# Side-chain swaps in a minibinder against a response regulator

The target was a response regulator from the Cyanobacteriota/Melainabacteria group, possibly a single domain of it: MTTMEIRKVMLVDDDPDILKIGRLSLTGVAHWEVFTASSGNEAIQVAAREAPDVILLDSSMPDMDGVTVLQQLRQAPALANTPIFLTTTRVSEGEDEYYRSKGATGIMAKPFNPFTLPGEIESRLA

The starting design was a 65-residue minibinder: SEMEELEAYRGLIQAAFLNKQNRLQAIRDEDSEDAKKAKERLMKAQEQLMQMYQNVEKAIEEASQ

Predicted complex (target, then binder):
């Protein structure tokens, strides 16, 4: 039985400061290759091109809500089984169940902790 | 080094907080619905950055022991 190997992580958030902080965390602590997108449309294009191993997707962005982005990502065959976590300010069983019913792997709290973010990803995929 | 990375996180968070403070100041007298929404998003982002800052400060304190 093979555990998943993480090499390429995609971070989607409309806030450029969050993208900078997250990139530093994911490259600096975990040494993963990080791809970023600042909009729903960009996320769809980048994910199709790079086929990341894990996607962290902001649940609420101005151009496109997270569920719409999630559903479009799942239409790509290469991403059908890719872990996609919705980052949300609200973490509850009801919220987790809702996003999972839409095709998400799960949810993660926003704001993330830059020191522990890679470990939180790994633990959810263990 | 781990300490250098933690200090880089702190610096990025501080800069992000100040950038959003400057943006709030720039629209402080605007009262349109769009302006109210922008202010809410900026203030919410500052709350999130402060929580993130506190986590990094704790990690720096623990790493220096």
């Amino acid at each position: 039985m093979t555990t998943m190997e993480i090499r390429k992580v995609m971070l989607v958030d409309d806030d450029p400061d969050i993208l900078k902080i997250g990139r530093l965390s994911l490259t600096g602590v975990a040494h993963w290759e990080v791809f970023t997108a600042s909009s729903g449309n960009e996320a769809i294009q980048v994910a199709a091109r790079e086929a990341p191993d894990v996607i962290l997707l902001d649940s609420s962005m101005p151009d496109m809500d997270g569920v719409t982005v999630l559903q479009q990502l799942r239409q790509a065959p290469a991403l059908a089984n890719t872990p996609i976590f919705l980052t949300t300010t609200r973490v509850s069983e009801g919220e987790d169940e809702y996003y999972r019913s839409k095709g998400a792997t799960g949810i993660m709290a926003k704001p993330f902790n830059p020191f522990t973010l890679p470990g939180e990803i790994e633990s959810r995929l263990a | 080094s781990e300490m250098e990375e933690l200090e880089a996180y702190r610096g990025l968070i501080q800069a992000a907080f100040l950038n959003k403070q400057n943006r709030l100041q720039a629209i402080r007298d605007e009262d349109s619905e769009d302006a109210k929404k922008a202010k809410e998003r900026l203030m919410k982002a500052q709350e999130q950055l402060m929580q993130m800052y506190q986590n990094v400060e704790k990690a720096i304190e623990e790493a220096s022991q």

The target's site comprised an acidic stretch (D14, D15, D17), a largely nonpolar helical face (I18, I21, L24, S25, G28, V29), the loop from K110 to F115, and neighbours including S60 and P62. Two binder helices covered it. On the first, L6, Y9, L12 and A16 packed against the target, while K20 formed salt bridges to target D15 and D17. On the second, Q51, M52 and V56 met the target's loop. All structures and binding effects here were computed, not measured, and may be mistaken.

## 1. Positions 20 and 41

Swapping K to H at position 20 and R to F at position 41 was predicted to weaken binding greatly. The candidate could not be placed reliably on the target. Histidine is shorter than lysine and mostly uncharged, so it probably could not sustain the salt bridges to target D15 and D17, although the swap at 41, near target P62, may also have contributed.

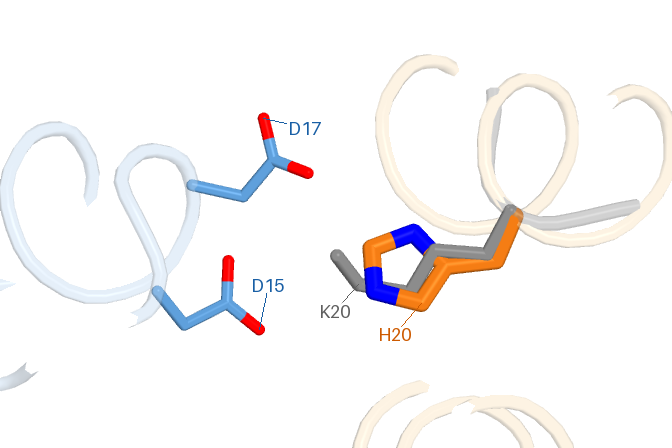
K to H at position 20 near target D15 and D17, laid onto the earlier design's pose, with the old side chain gray, the new one orange and target residues blue. Dashes in these pictures mark polar contacts in a single prediction; the text follows the consensus of the predictions, so the two can differ.

## 2. Positions 5 and 56

E to D at position 5, with V to A at position 56, was predicted to be neutral. Either acid at 5 only grazed target G28. Alanine gave up valine's packing on target P114, suggesting that this contact mattered little.

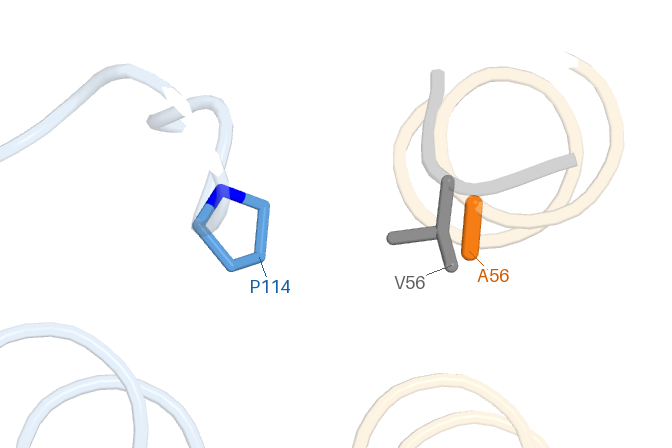
V to A at position 56, with target P114.

## 3. Positions 5 and 55

A candidate with E to L at position 5 and N to Q at position 55 scored far above the starting design and became the best design so far. Leucine packed on target L24 and G28, a nonpolar patch poorly suited to glutamate's charge. The longer glutamine settled against target N113, and binder Y9 gained a hydrogen bond to the backbone of target P114. Both swaps were carried forward, their separate contributions unknown.

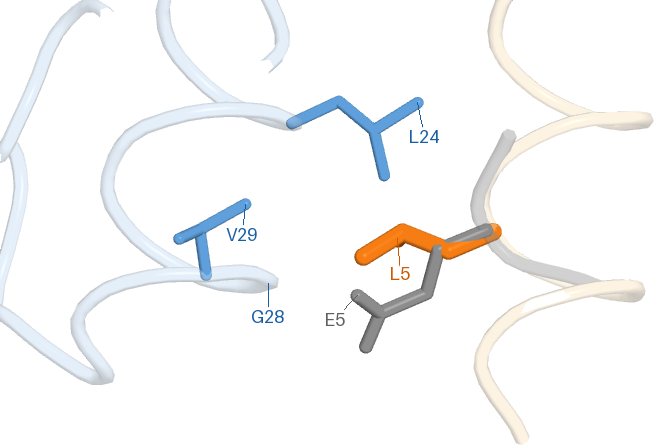
E to L at position 5, with target L24, G28 and V29.

## 4. Positions 5 and 8

L to Y at position 5 and A to P at position 8 ranked worse than the best design so far. Tyrosine left target L24 and G28 for F115, and binder Y9 lost its hydrogen bond to target P114. Proline added no packing and, lacking a backbone NH, may have strained the first helix.

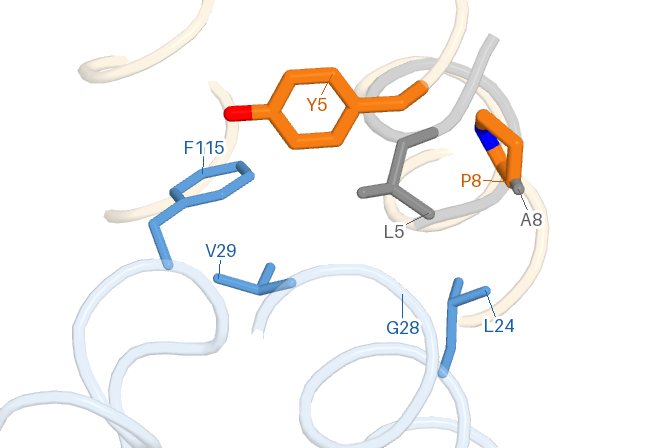
L to Y at position 5 and A to P at position 8, with target L24, G28, V29 and F115.

## 5. Positions 48 and 52

Q to K at position 48 and M to V at position 52 were expected to reduce affinity sharply. Methionine had lain against target I21, P111 and F112, whereas the short, branched valine reached only P114. Lysine kept glutamine's contact with target P111, so the lost packing at 52 seemed the likelier cause, though a positive charge near target K110 could also have hurt.

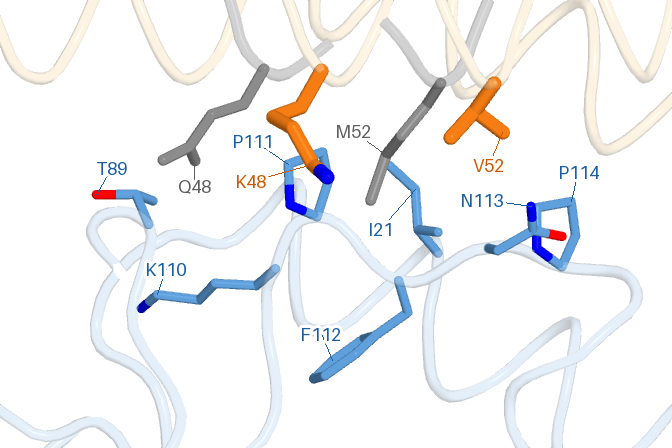
M to V at position 52 and Q to K at position 48, with target I21 and K110 to P114.

## 6. Positions 2 and 45

E to W at position 2 and A to R at position 45 ranked level with the best design so far and were not kept. Tryptophan found target F115, and arginine formed salt bridges with target D13, D14, D15 and D58. The cost of stripping water from these charges, or repulsion from nearby target K110, may have offset the gains.

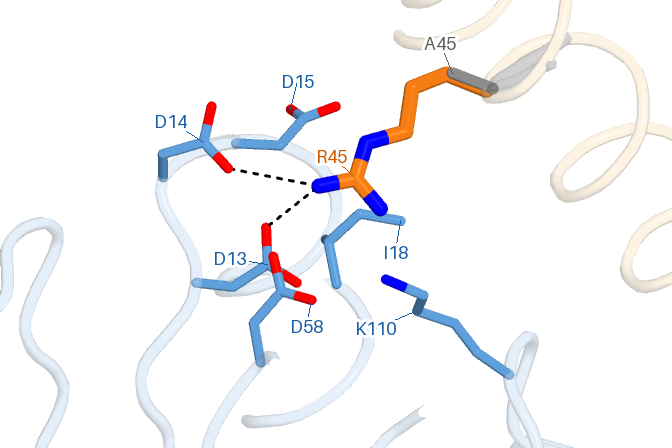
A to R at position 45, with target D13, D14, D15, D58 and K110.

## 7. Positions 20 and 48

Changing K to N at position 20 and Q to I at position 48 was predicted to be strongly deleterious. Again, no dependable binding pose emerged. Neutral asparagine cannot form salt bridges with target D15 and D17, and the shared loss of binder K20 in candidates 1 and 7 pointed to that charge as an anchor.

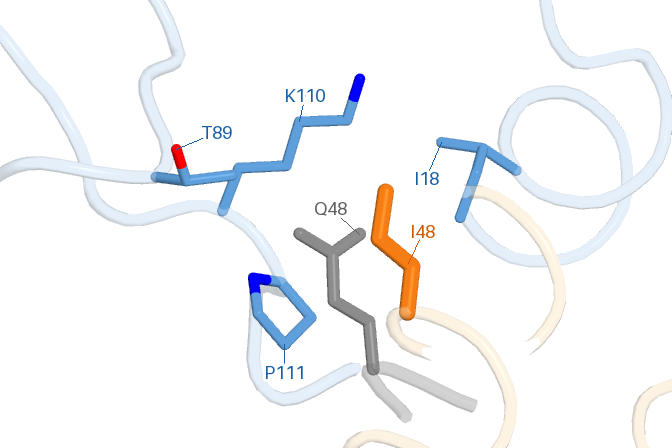
Q to I at position 48, with target I18, T89, K110 and P111.

## 8. Positions 2 and 5

With E to L at position 2 and L to V at position 5, the candidate scored below the best design so far. Position 2 made no lasting contact before or after. Valine lost leucine's packing on target L24 and G28, presumably because it was too short.

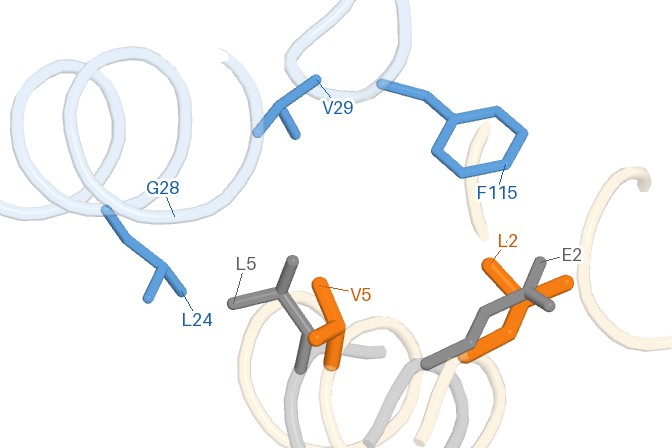
L to V at position 5 and E to L at position 2, with target L24, G28, V29 and F115.

## 9. Positions 41 and 56

R to I at position 41 and V to M at position 56 were predicted to weaken binding. In the best design so far, binder R41 had formed a salt bridge with target D14, hydrogen-bonded to the backbone of S60 and packed on P62. Isoleucine did none of this, and methionine's new contact with target F115 apparently could not compensate.

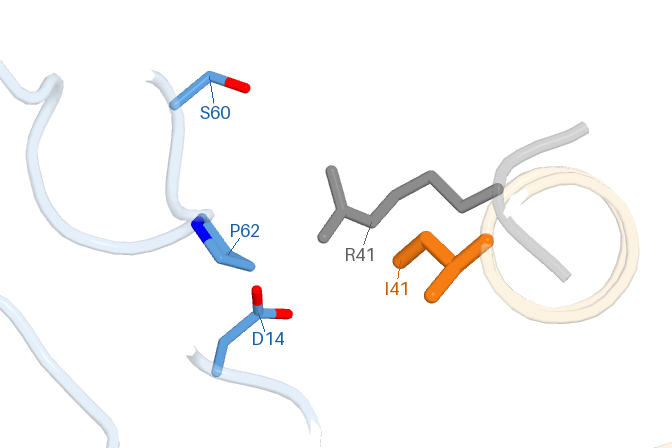
R to I at position 41, with target D14, S60 and P62.

## 10. Positions 5 and 16

The candidate carrying L to A at position 5 and A to S at position 16 ranked far worse. Serine added a hydrogen bond to target D17, but alanine at 5 lost hold of the target, and binder L12 came off target L24. Uncovering that nonpolar patch probably outweighed the polar gain.

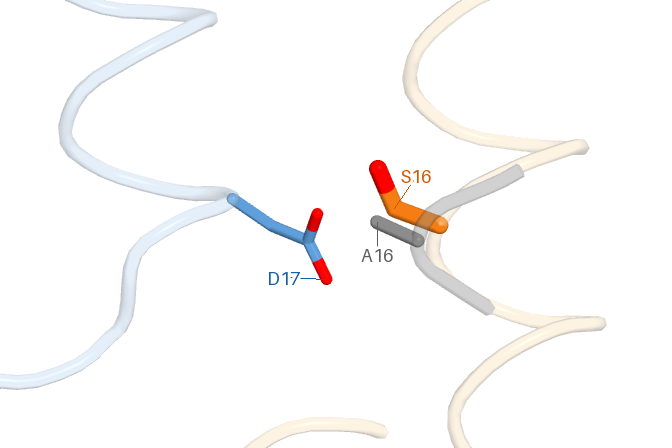
A to S at position 16, with target D17.

## 11. Positions 8 and 49

A to I at position 8, together with L to V at position 49, was expected to reduce affinity. Isoleucine, like alanine, only brushed target L24. Valine lost a faint contact with target I21, as binder L12 lost its packing there, while binder N19 gained a hydrogen bond to target D17. Poorer cover of I21, or the weaker helix preference of β-branched residues, might explain the result.

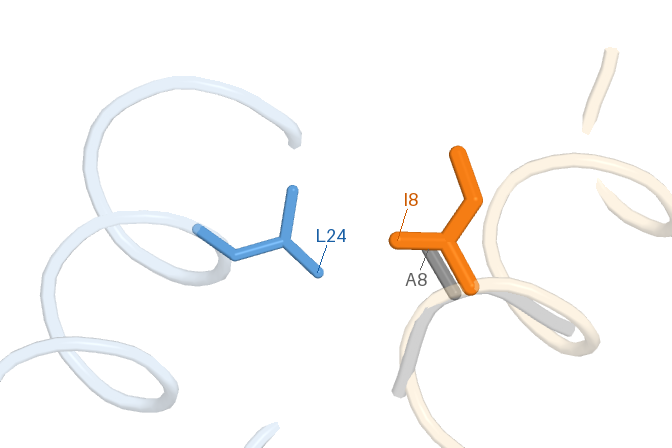
A to I at position 8, with target L24.

## 12. Positions 8 and 51

No real change in binding was predicted for A to F at position 8 and Q to I at position 51, and neither was retained. Phenylalanine packed on target L24, but binder L5 shifted from there to target F115, so contacts seemed to be traded rather than added. Isoleucine rested on target P111 as glutamine had.

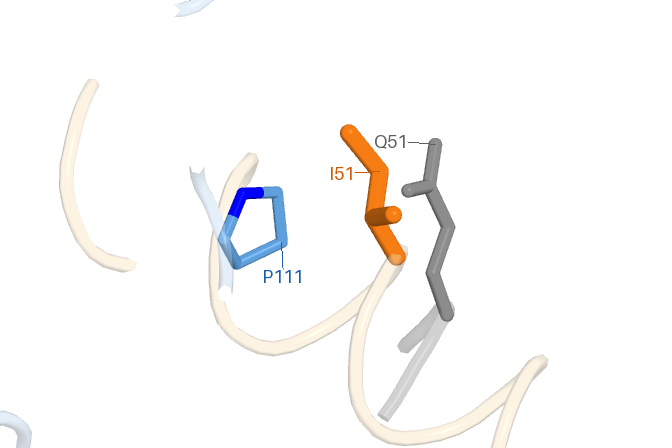
Q to I at position 51, with target P111.

## 13. Positions 9 and 58

Y to L at position 9 and K to A at position 58 were predicted to strengthen binding greatly, and both entered the new best design so far. Leucine kept tyrosine's packing on target L24 and P114 while giving up contact with S25 and the backbone hydrogen bonds. Binder E2 now reached target F115, binder L5 reached target V29, and binder N19 hydrogen-bonded to target D17. The smaller side chain may have let the first helix seat better. Position 58 had no stable target contact either way, but an indirect contribution remained possible.

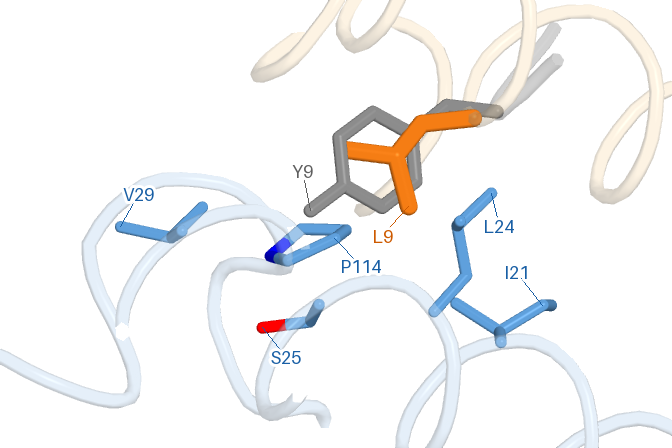
Y to L at position 9, with target I21, L24, S25, V29 and P114.

## 14. Positions 12 and 52

L to A at position 12 and M to R at position 52 scored far below the best design so far. Alanine retained contact with target K20 but lost I21 and L24. Arginine left target P111, F112 and P114 for N113, as might be expected of a charge on a nonpolar surface. Either loss could have been responsible.

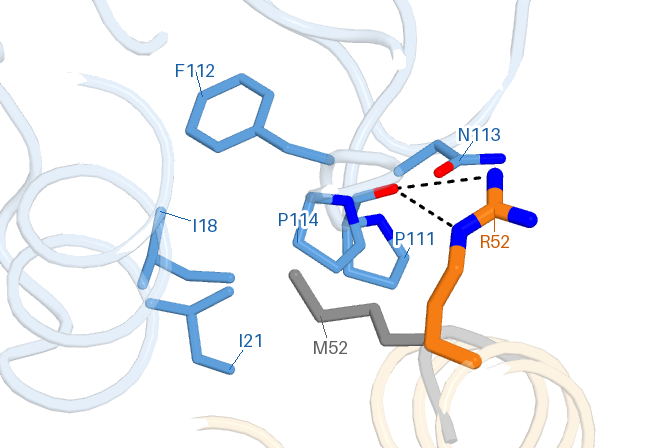
M to R at position 52, with target I21 and P111 to P114.

## 15. Positions 5 and 9

A large drop in affinity was expected from L to Y at position 5 and L to V at position 9. Both new residues touched the same target residues as the leucines, although binder N19 lost its hydrogen bond to target D17. The contacts did not explain so large an effect.

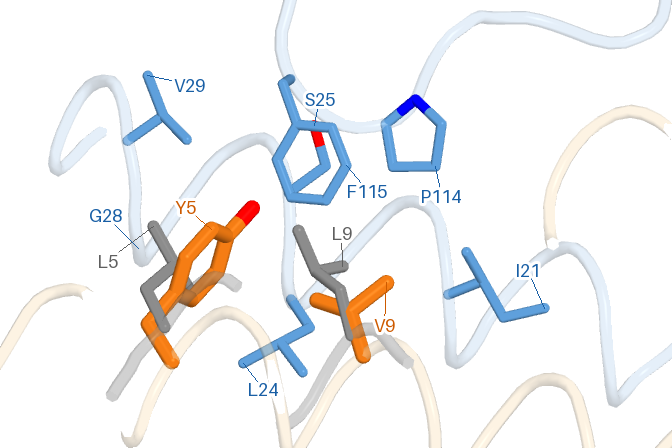
L to Y at position 5 and L to V at position 9, with target L24, G28, V29 and P114.

## 16. Positions 48 and 51

Q to M at position 48 and Q to T at position 51 were predicted to be neutral and were set aside. Methionine preserved the packing on target K110 and P111, and threonine that on P111. Neither contact appeared to need glutamine's amide.

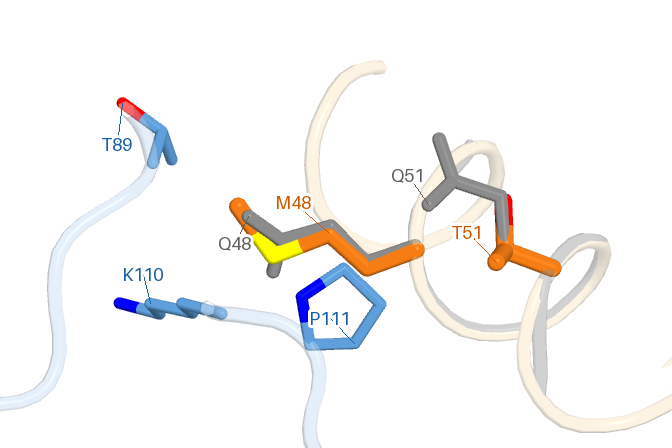
Q to M at position 48 and Q to T at position 51, with target T89, K110 and P111.

## 17. Positions 9 and 48

L to I at position 9 and Q to I at position 48 ranked worse. Isoleucine still met target L24 and P114 from 9, and K110 and P111 from 48, but the hydrogen bond between binder N19 and target D17 disappeared. As with valine at 9, branching close to the backbone may have altered how the helix sat.

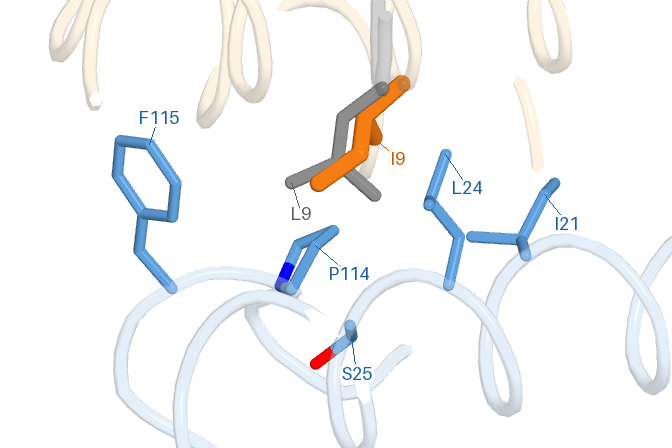
L to I at position 9, with target I21, L24, S25, P114 and F115.

## What the target favored

Candidate 13 was the best overall, ranking far better than the start with a confidently predicted interface. It carried E to L at position 5, Y to L at position 9, N to Q at position 55 and K to A at position 58: SEMELLEALRGLIQAAFLNKQNRLQAIRDEDSEDAKKAKERLMKAQEQLMQMYQQVEAAIEEASQ

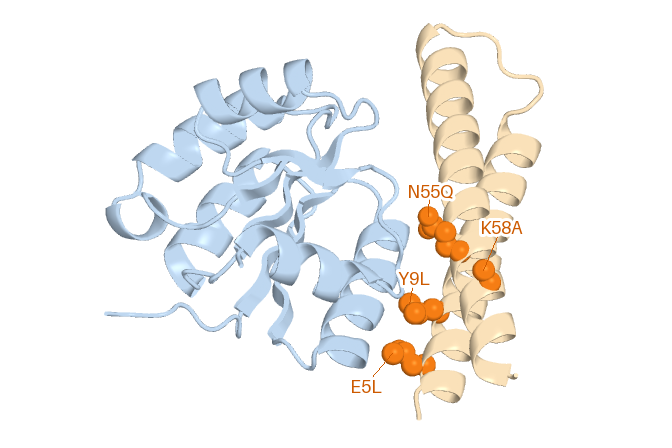
The final complex, with the target pale blue, the binder pale orange and side chains that differ from the start as orange spheres.

Because swaps came in pairs, preferences at single positions were inferences. The predictions favored leucine at binder positions 5, 9 and 12, covering target I21, L24, G28, V29 and P114, and flexible, nonpolar methionine at 52 against target P111, F112 and P114. They also favored positive charges at binder K20, facing target D15 and D17, and binder R41, facing target D14. Glutamine at 55, against target N113, accompanied a large predicted gain.

Binder positions 51 and 56 appeared more tolerant, and 48 accepted methionine, while added contacts from 2, 8 or 45 brought no predicted benefit. The predictions argued against removing the charge at 20 or 41, shortening 5, 12 or 52, and placing tyrosine at 5, β-branched residues at 9 or arginine at 52.